# Minibinder variants against a Paraburkholderia adhesin head GIN domain protein

The target was the putative auto-transporter adhesin head GIN domain-containing protein from Paraburkholderia.

Target sequence: MVETRQPGKFSAIEVDMSADVSFAVGSDSLVTITGPANVVPLVKTQVEDGVLRVRLEHSVTMSRSVKLVITGPVLQALSIRGSATVKALNLSEDALSIGISGSGNVSASGNVKDVRVAISGSGDVHVSDIHAKTLVASIKGSGNIRAYASDSAVVELSGSGDIKIRGNPAHRVVNRSGSGDVQFE

Starting binder sequence: MTIEELAKAYMEAMEKLFDVETEEELEELKAEVREKIPDPYRAQVLIMQLEVYFPILLEERARNN

The predicted pose of the binder on its target:
């Protein structure tokens, strides 16, 4: 089953379900949902206070993954609760905030000056293709971050995760506790 | 092209993607999208999304055989 919706204008996405999600910058705000016919009607895609919230109306057993194709002109924040995989394509923003609570995965590309990443759990974030000026990166748990910063990186790592930062930033603040590793390449 | 017509183009493209098995068939679908969506920028946004999902679908089919 495939369904396309017009959710309205948003600048942030919150994913609170297991899904494969692809966001691309475009002038139109659209959500295309692909999945089992008994699941697609249960997927809610409502905009509240500029946040596109993606969730299941109630729990179901899924035989196949739900796939979401999302477009919109703006993405400044992305939040994952659980285990979704999100790819955000060709971003153009002054700032981007990425939050994962759980084991989700995010990759992003484009032009963003200031990047903030926070992982609570074991999620992964790959944003090294974004040549940011400033990075604020935080892991509580065993997650991984790969990022880029040309000027400034402020890093907090609590646990056993890994953070790898390219761009040779002159300003570096690193606070780590546990067995995790922070590398500047 | 209206946003309603674009939404239908997205739905149809994703439906067709499930039947695409080869890179050649993917390129044919991408060409159809360029024909249906006159604005090249709007068409390219959908094409990038098809490119993201094609390898995902191939992997799912391989696991389910």

All structures, gains, losses and ties reported here were computed, not measured.

## 1. p.Gln49His

Applied to the starting binder, which served as the first template, p.Gln49His yielded a far looser predicted binder. Gln49, on binder helix 3, had hydrogen-bonded to target Ser22 and the backbones of Ser22 and Ile70, while resting against Ala24 and Val69. The mutant could not be placed reliably, suggesting that the rigid ring could not reproduce the amide's bonds in this setting.

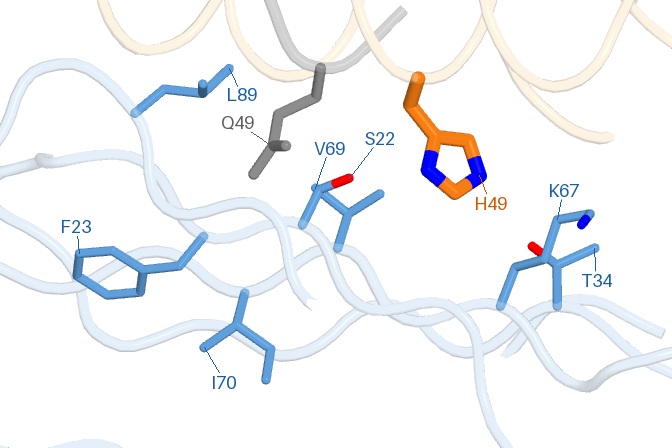
Close-up of p.Gln49His, with the old side chain gray, the new one orange, and target residues including Ser22, Val69 and Ile70 blue. Only one of the repeated predictions is pictured each time, with dashes for its possible hydrogen bonds; only those that persist from model to model count as bonds in the text.

## 2. p.Tyr53Met

The p.Tyr53Met mutant was predicted to perform far worse than the template. Tyr53, on binder helix 3, had hydrogen-bonded to the target backbone at Asp20, Val21 and Leu68 and lain against Ser22, Lys67 and Val69. With methionine, no dependable binding mode emerged. This template may have relied on the tyrosine as a polar anchor.

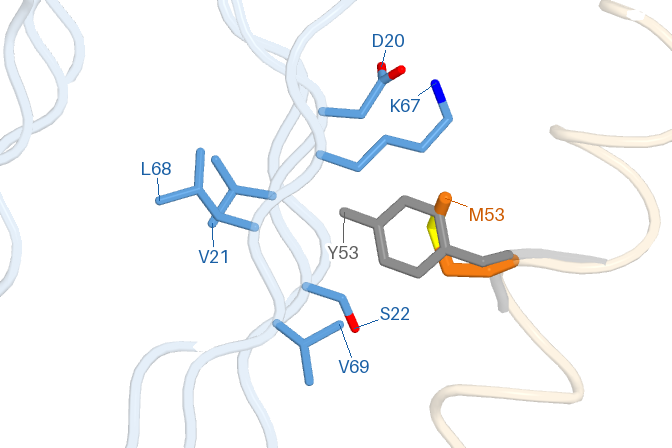
The p.Tyr53Met mutant laid onto the template's pose, with target Asp20, Val21 and Leu68.

## 3. p.Tyr10Asp

The binder carrying p.Tyr10Asp fell far short of the template in modelled binding. The ring of Tyr10, on binder helix 1, had covered target Leu30, Val69 and Thr71. A short, charged aspartate probably suited this largely nonpolar patch poorly, and the mutant's position on the target was uncertain.

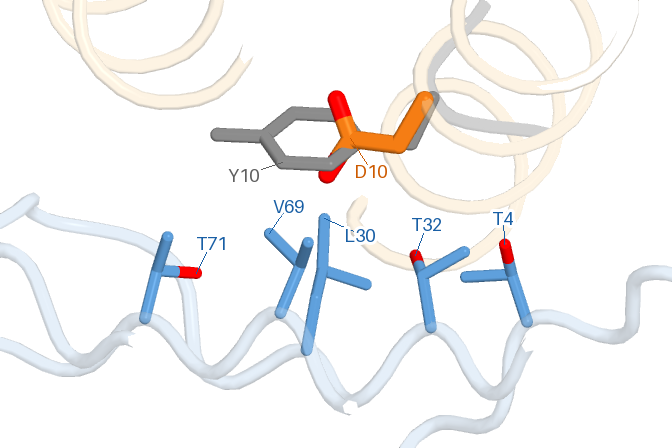
The p.Tyr10Asp mutant laid onto the template's pose, with target Leu30, Val69 and Thr71.

## 4. p.Ile56Trp

The computed verdict on p.Ile56Trp was much weaker binding. Ile56, on binder helix 3, had only grazed target Asp20, Lys67 and Lys87. No trustworthy complex emerged with tryptophan, whose bulk may have been hard to fit among those charged side chains.

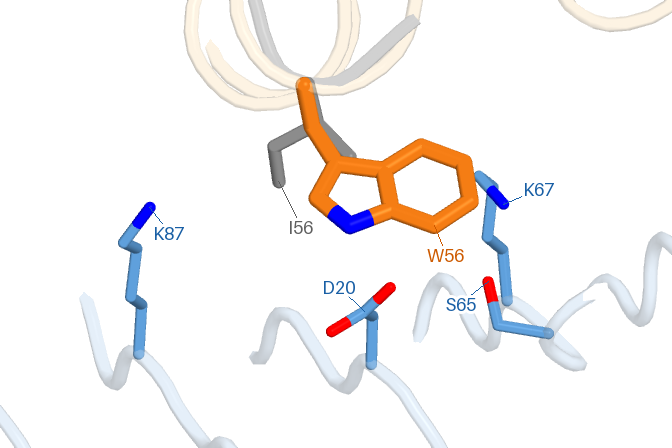
The p.Ile56Trp mutant laid onto the template's pose, with target Asp20, Lys67 and Lys87.

## 5. p.Gln49Trp/p.Asn64Gln

Together, p.Gln49Trp/p.Asn64Gln yielded a looser predicted binder. Binder Trp49 reached target Phe23 and hydrogen-bonded to Thr71, but gave up glutamine's bonds to Ser22 and Ile70. On binder helix 1, Tyr10 left target Val69 and Thr71, and the backbone bond to target Thr4 passed from Ala7 to Met11. The large indole may have displaced the binder. Binder position 64 had no lasting contact before or after, although its effect was not isolated.

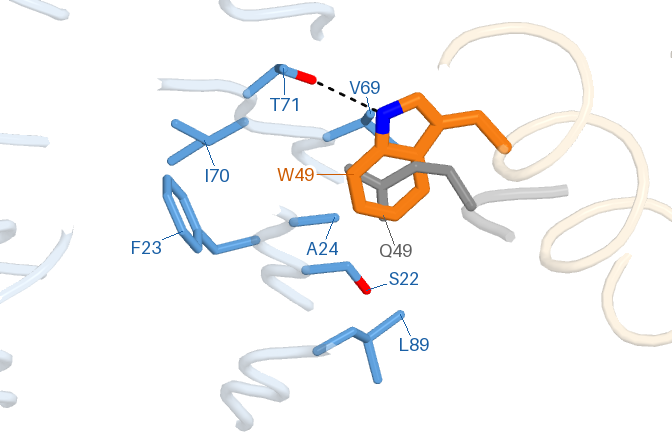
Close-up of p.Gln49Trp with target Ser22, Phe23 and Thr71.

## 6. p.Gln49Tyr

Against the target, p.Gln49Tyr was predicted to perform far worse than the template. The binder had no convincing placement. A long, rigid phenol probably could not reach target Ser22 and the Ile70 backbone as the flexible glutamine had.

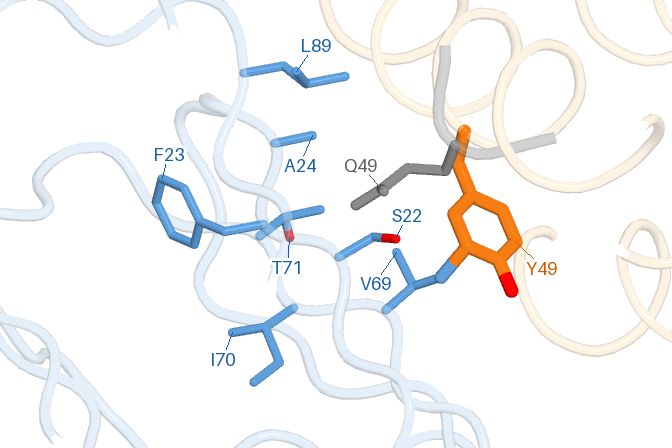
Close-up of p.Gln49Tyr with target Ser22, Ala24 and Ile70.

## 7. p.Gln49Pro

With p.Gln49Pro, the binder greatly underperformed the template in predicted binding, and its placement was unresolved. Proline could not donate hydrogen bonds to target Ser22 or Ile70, and it may also have distorted binder helix 3. The starting design remained the template.

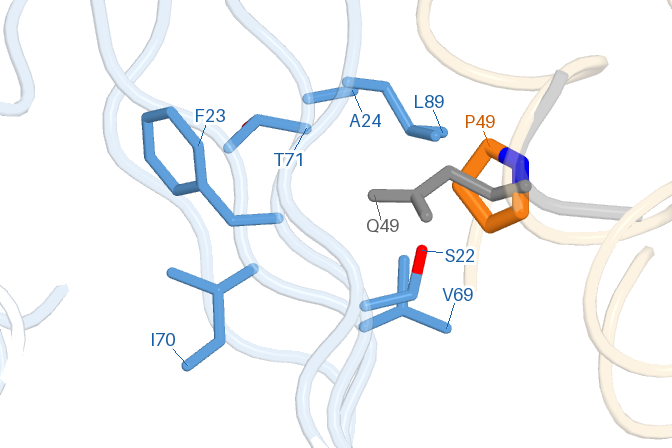
The p.Gln49Pro mutant laid onto the template's pose, with target Ser22 and Ile70.

## 8. p.Met11Thr

For p.Met11Thr, the computed verdict was improved binding. On binder helix 1, threonine kept methionine's contact with target Val2 and added a hydrogen bond to Thr4. Its methyl and hydroxyl groups appeared to suit a strand offering both nonpolar and polar partners. Although binder Tyr53 lost its bond to the target Val21 backbone, this mutant became the template.

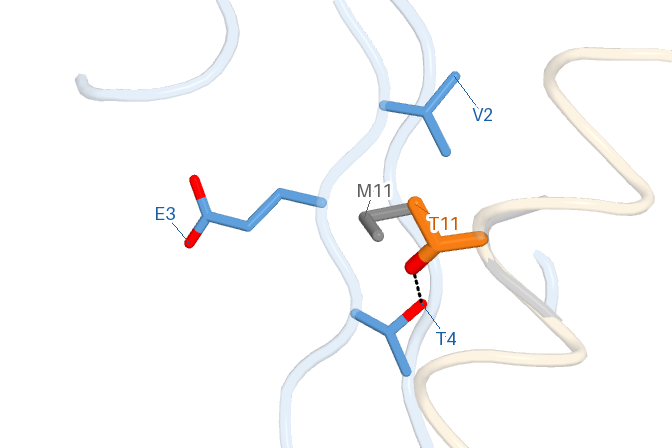
Close-up of p.Met11Thr with target Val2, Glu3 and Thr4.

## 9. p.Leu6Arg

Introducing p.Leu6Arg yielded a far looser predicted binder. Leu6, on binder helix 1, had nestled against target Asp28 and Leu30. Arginine could in principle have paired with the aspartate, but no credible complex emerged, suggesting that compact nonpolar packing mattered more here.

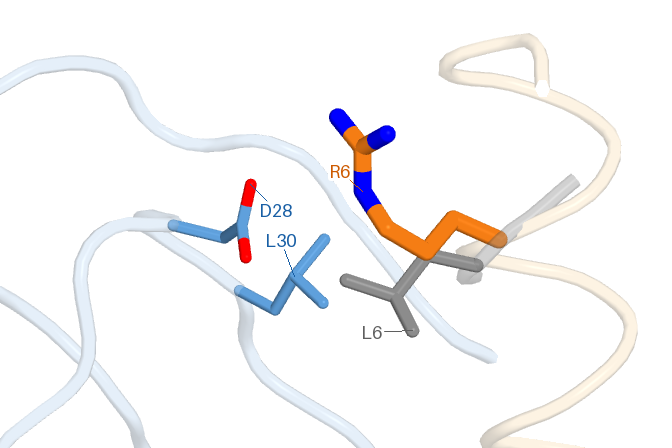
The p.Leu6Arg mutant laid onto the template's pose, with target Asp28 and Leu30.

## 10. p.Tyr53Met

With Thr11 in the binder, p.Tyr53Met was predicted to perform better than the template. Methionine gave up tyrosine's bonds to the target backbone at Asp20 and Leu68 but stayed against Ser22, Lys67 and Val69. Binder Tyr10 gained a hydrogen bond to target Thr71, and binder Tyr41 and Val45 reached target Gly26, while binder Gln49 lost its bond to the target Ser22 backbone.

The same replacement had fared very badly in mutant 2, which differed only at position 11. The added anchor on helix 1 may have made the tyrosine's bonds dispensable. Met53 joined Thr11 in the template.

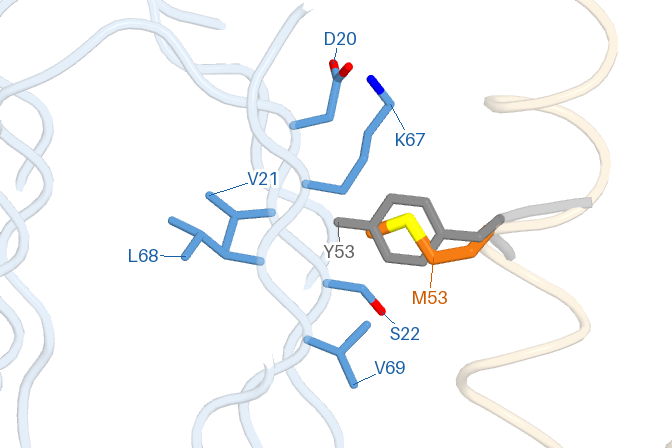
Close-up of p.Tyr53Met with target Ser22, Lys67 and Val69.

## 11. p.Phe18Leu/p.Gln49His

The binder carrying p.Phe18Leu/p.Gln49His outperformed the template in modelled binding. Leu18, on binder helix 1, touched target Thr34 as phenylalanine had. Binder His49 kept the hydrogen bonds that glutamine made in this template to target Ser22 and Thr71, lost the one to the Ile70 backbone, and added packing against Phe23. Binder Val52 reached target Lys87, and the contacts with target Gly26 disappeared.

Histidine had been very costly in mutant 1, so the intervening replacements or Leu18 may have helped to accommodate it. Neither member of the pair could be credited alone, and both entered the template.

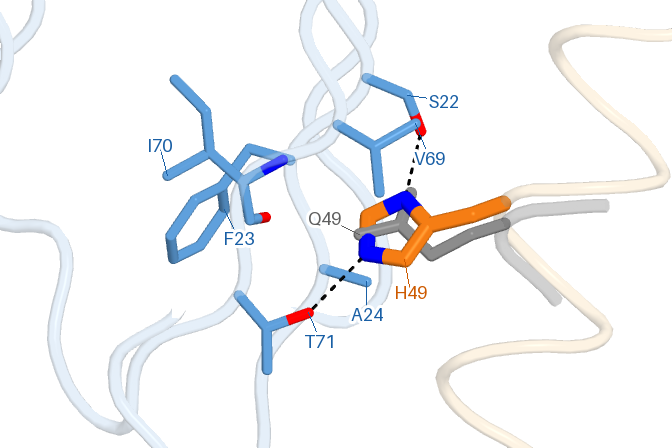
Close-up of p.Gln49His with target Ser22, Phe23 and Thr71.

## 12. p.Met53Leu

Predicted binding held about steady with p.Met53Leu. Binder Met53 had touched target Val21, Ser22, Lys67 and Val69, whereas leucine kept only Val69. Binder Met14 also lost touch with that valine. The thinner contacts did not explain the tie, and the template kept methionine.

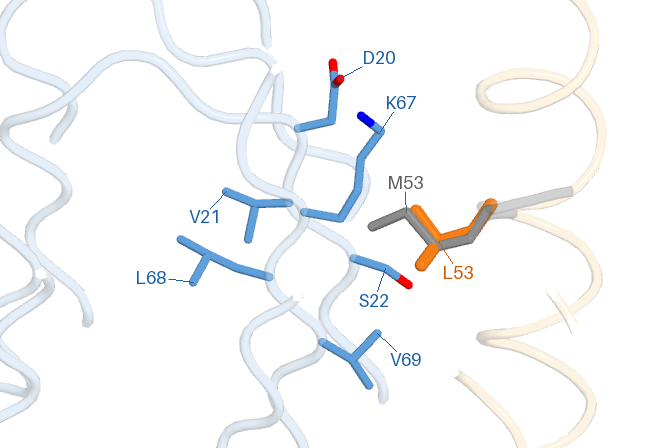
Close-up of p.Met53Leu with target Val21, Ser22, Lys67 and Val69.

## 13. p.Lys36Val

Applying p.Lys36Val yielded a binder predicted to be roughly equivalent to the template. Neither side chain at this site on binder helix 2 engaged the target consistently, which probably explained the tie. The replacement was not kept.

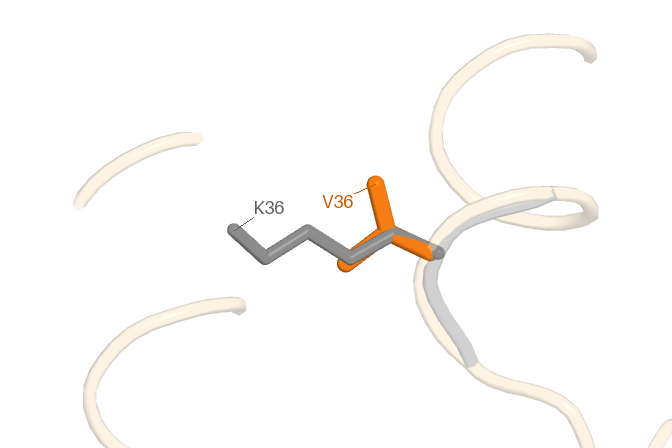
Close-up of p.Lys36Val, with no target residue near enough to draw.

## 14. p.Met53Ile

The p.Met53Ile mutant performed about on par with the template in the predictions. Isoleucine retained contact with target Ser22, Lys67 and Val69, though not Val21. Binder position 53 now appeared to accept several medium-sized nonpolar side chains. The template was unchanged.

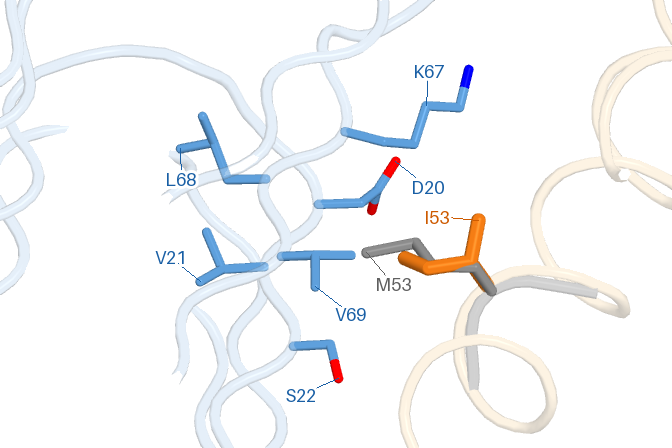
Close-up of p.Met53Ile with target Ser22, Lys67 and Val69.

## 15. p.Ala7Gln

Carrying p.Ala7Gln, the binder fell far behind the template in predicted binding. Ala7, on binder helix 1, had sat against target Thr4 and made a backbone hydrogen bond to it. Glutamine touched target Gln6 instead, and binder Met48 lost contact with target Asn90. The longer side chain probably kept the helix from approaching the strand closely.

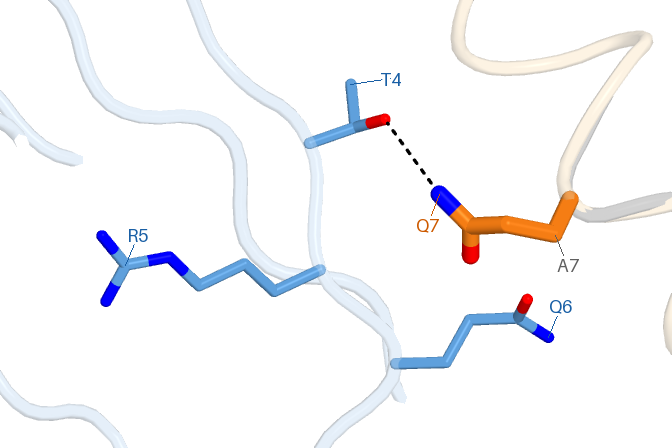
Close-up of p.Ala7Gln, with the old binder laid onto the new pose beside target Thr4, Arg5 and Gln6.

## 16. p.Tyr10Ile/p.Val45Ile

The computed verdict on p.Tyr10Ile/p.Val45Ile was greatly worsened binding. Binder Ile10 touched target Thr32 but lost tyrosine's packing against Leu30 and Val69 and its hydrogen bond to Thr71. On binder helix 3, Val45 had rested on target Thr71, which Ile45 merely brushed. The backbone bond between binder Ala7 and target Thr4 also disappeared. Losing the ring was a plausible cause, but the replacements were not tested separately.

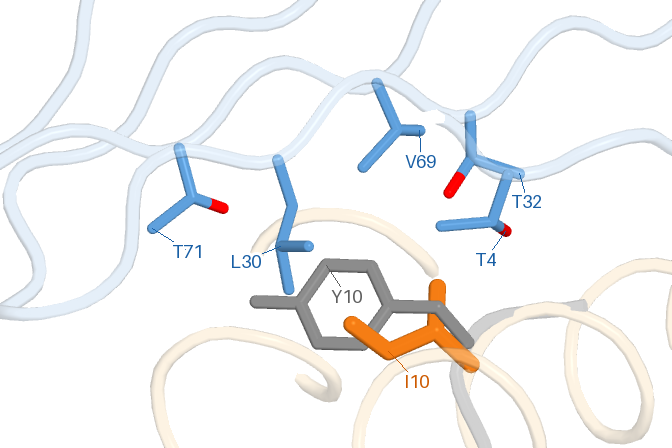
Close-up of p.Tyr10Ile with target Leu30, Thr32, Val69 and Thr71.

## 17. p.Tyr10Arg/p.Glu60Val

Combined, p.Tyr10Arg/p.Glu60Val yielded a far looser predicted binder with no reliable placement. Glu60, on binder helix 3, had formed a salt bridge with target Lys67, hydrogen-bonded to Ser65 and leaned on Arg64. Valine could supply none of that polar chemistry, while arginine put a charge where binder Tyr10 had covered target Leu30 and Val69. Either replacement, or both, could have caused the loss.

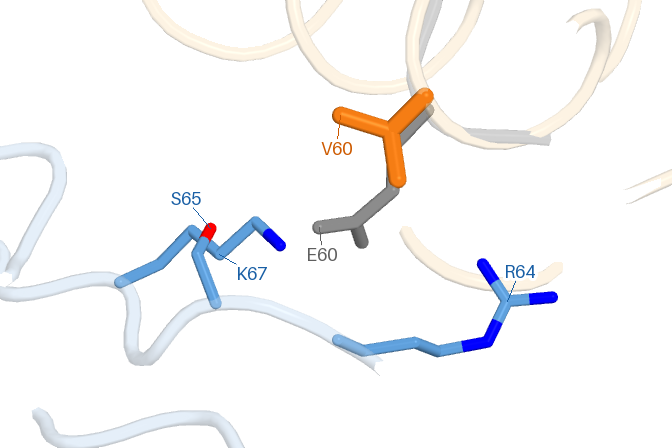
Close-up of p.Glu60Val, with the mutant laid onto the template's pose beside target Arg64, Ser65 and Lys67.

## The best design and what the predictions favored

Mutant 11 ranked best overall, with far better predicted binding than the start and a confidently modelled interface. It carried p.Met11Thr/p.Phe18Leu/p.Gln49His/p.Tyr53Met.

Final binder sequence: MTIEELAKAYTEAMEKLLDVETEEELEELKAEVREKIPDPYRAQVLIMHLEVMFPILLEERARNN

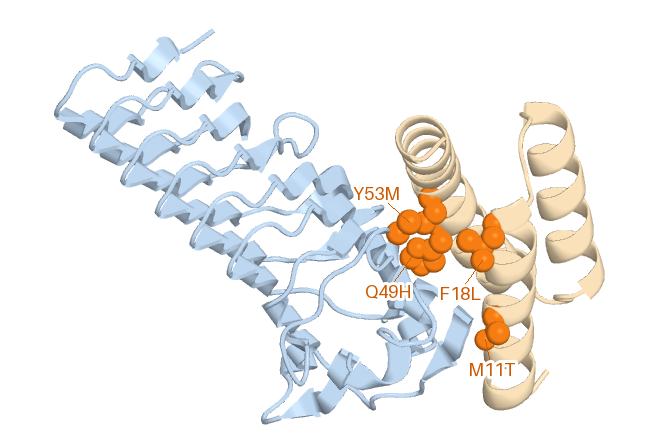
The whole final complex, with the target pale blue, the binder pale orange, and side chains that differ from the start as orange spheres.

The predictions favored a binder that laid helices 1 and 3 against the target's strands. On helix 1, they favored nonpolar Leu6 beside target Leu30, small Ala7 and hydrogen-bonding Thr11 at target Thr4, and aromatic Tyr10 spanning target Leu30, Val69 and Thr71. Leucine sufficed at binder position 18.

On helix 3, they favored a moderately sized hydrogen-bonding residue at position 49, facing target Ser22: glutamine at first, or histidine alongside the other final replacements. Position 53 did well with methionine once Thr11 was present, and leucine or isoleucine served about equally in the final setting. Binder Arg42 and Glu60 complemented the charges of target Asp28 and Lys67, though neither was tested alone.

The predictions disfavored charged replacements at binder positions 6 and 10, a long side chain at 7, tryptophan at 56, and proline or large aromatics at 49. Preferences at 49 and 53 depended on the rest of the binder, so a replacement rejected on one template could merit another test on the next.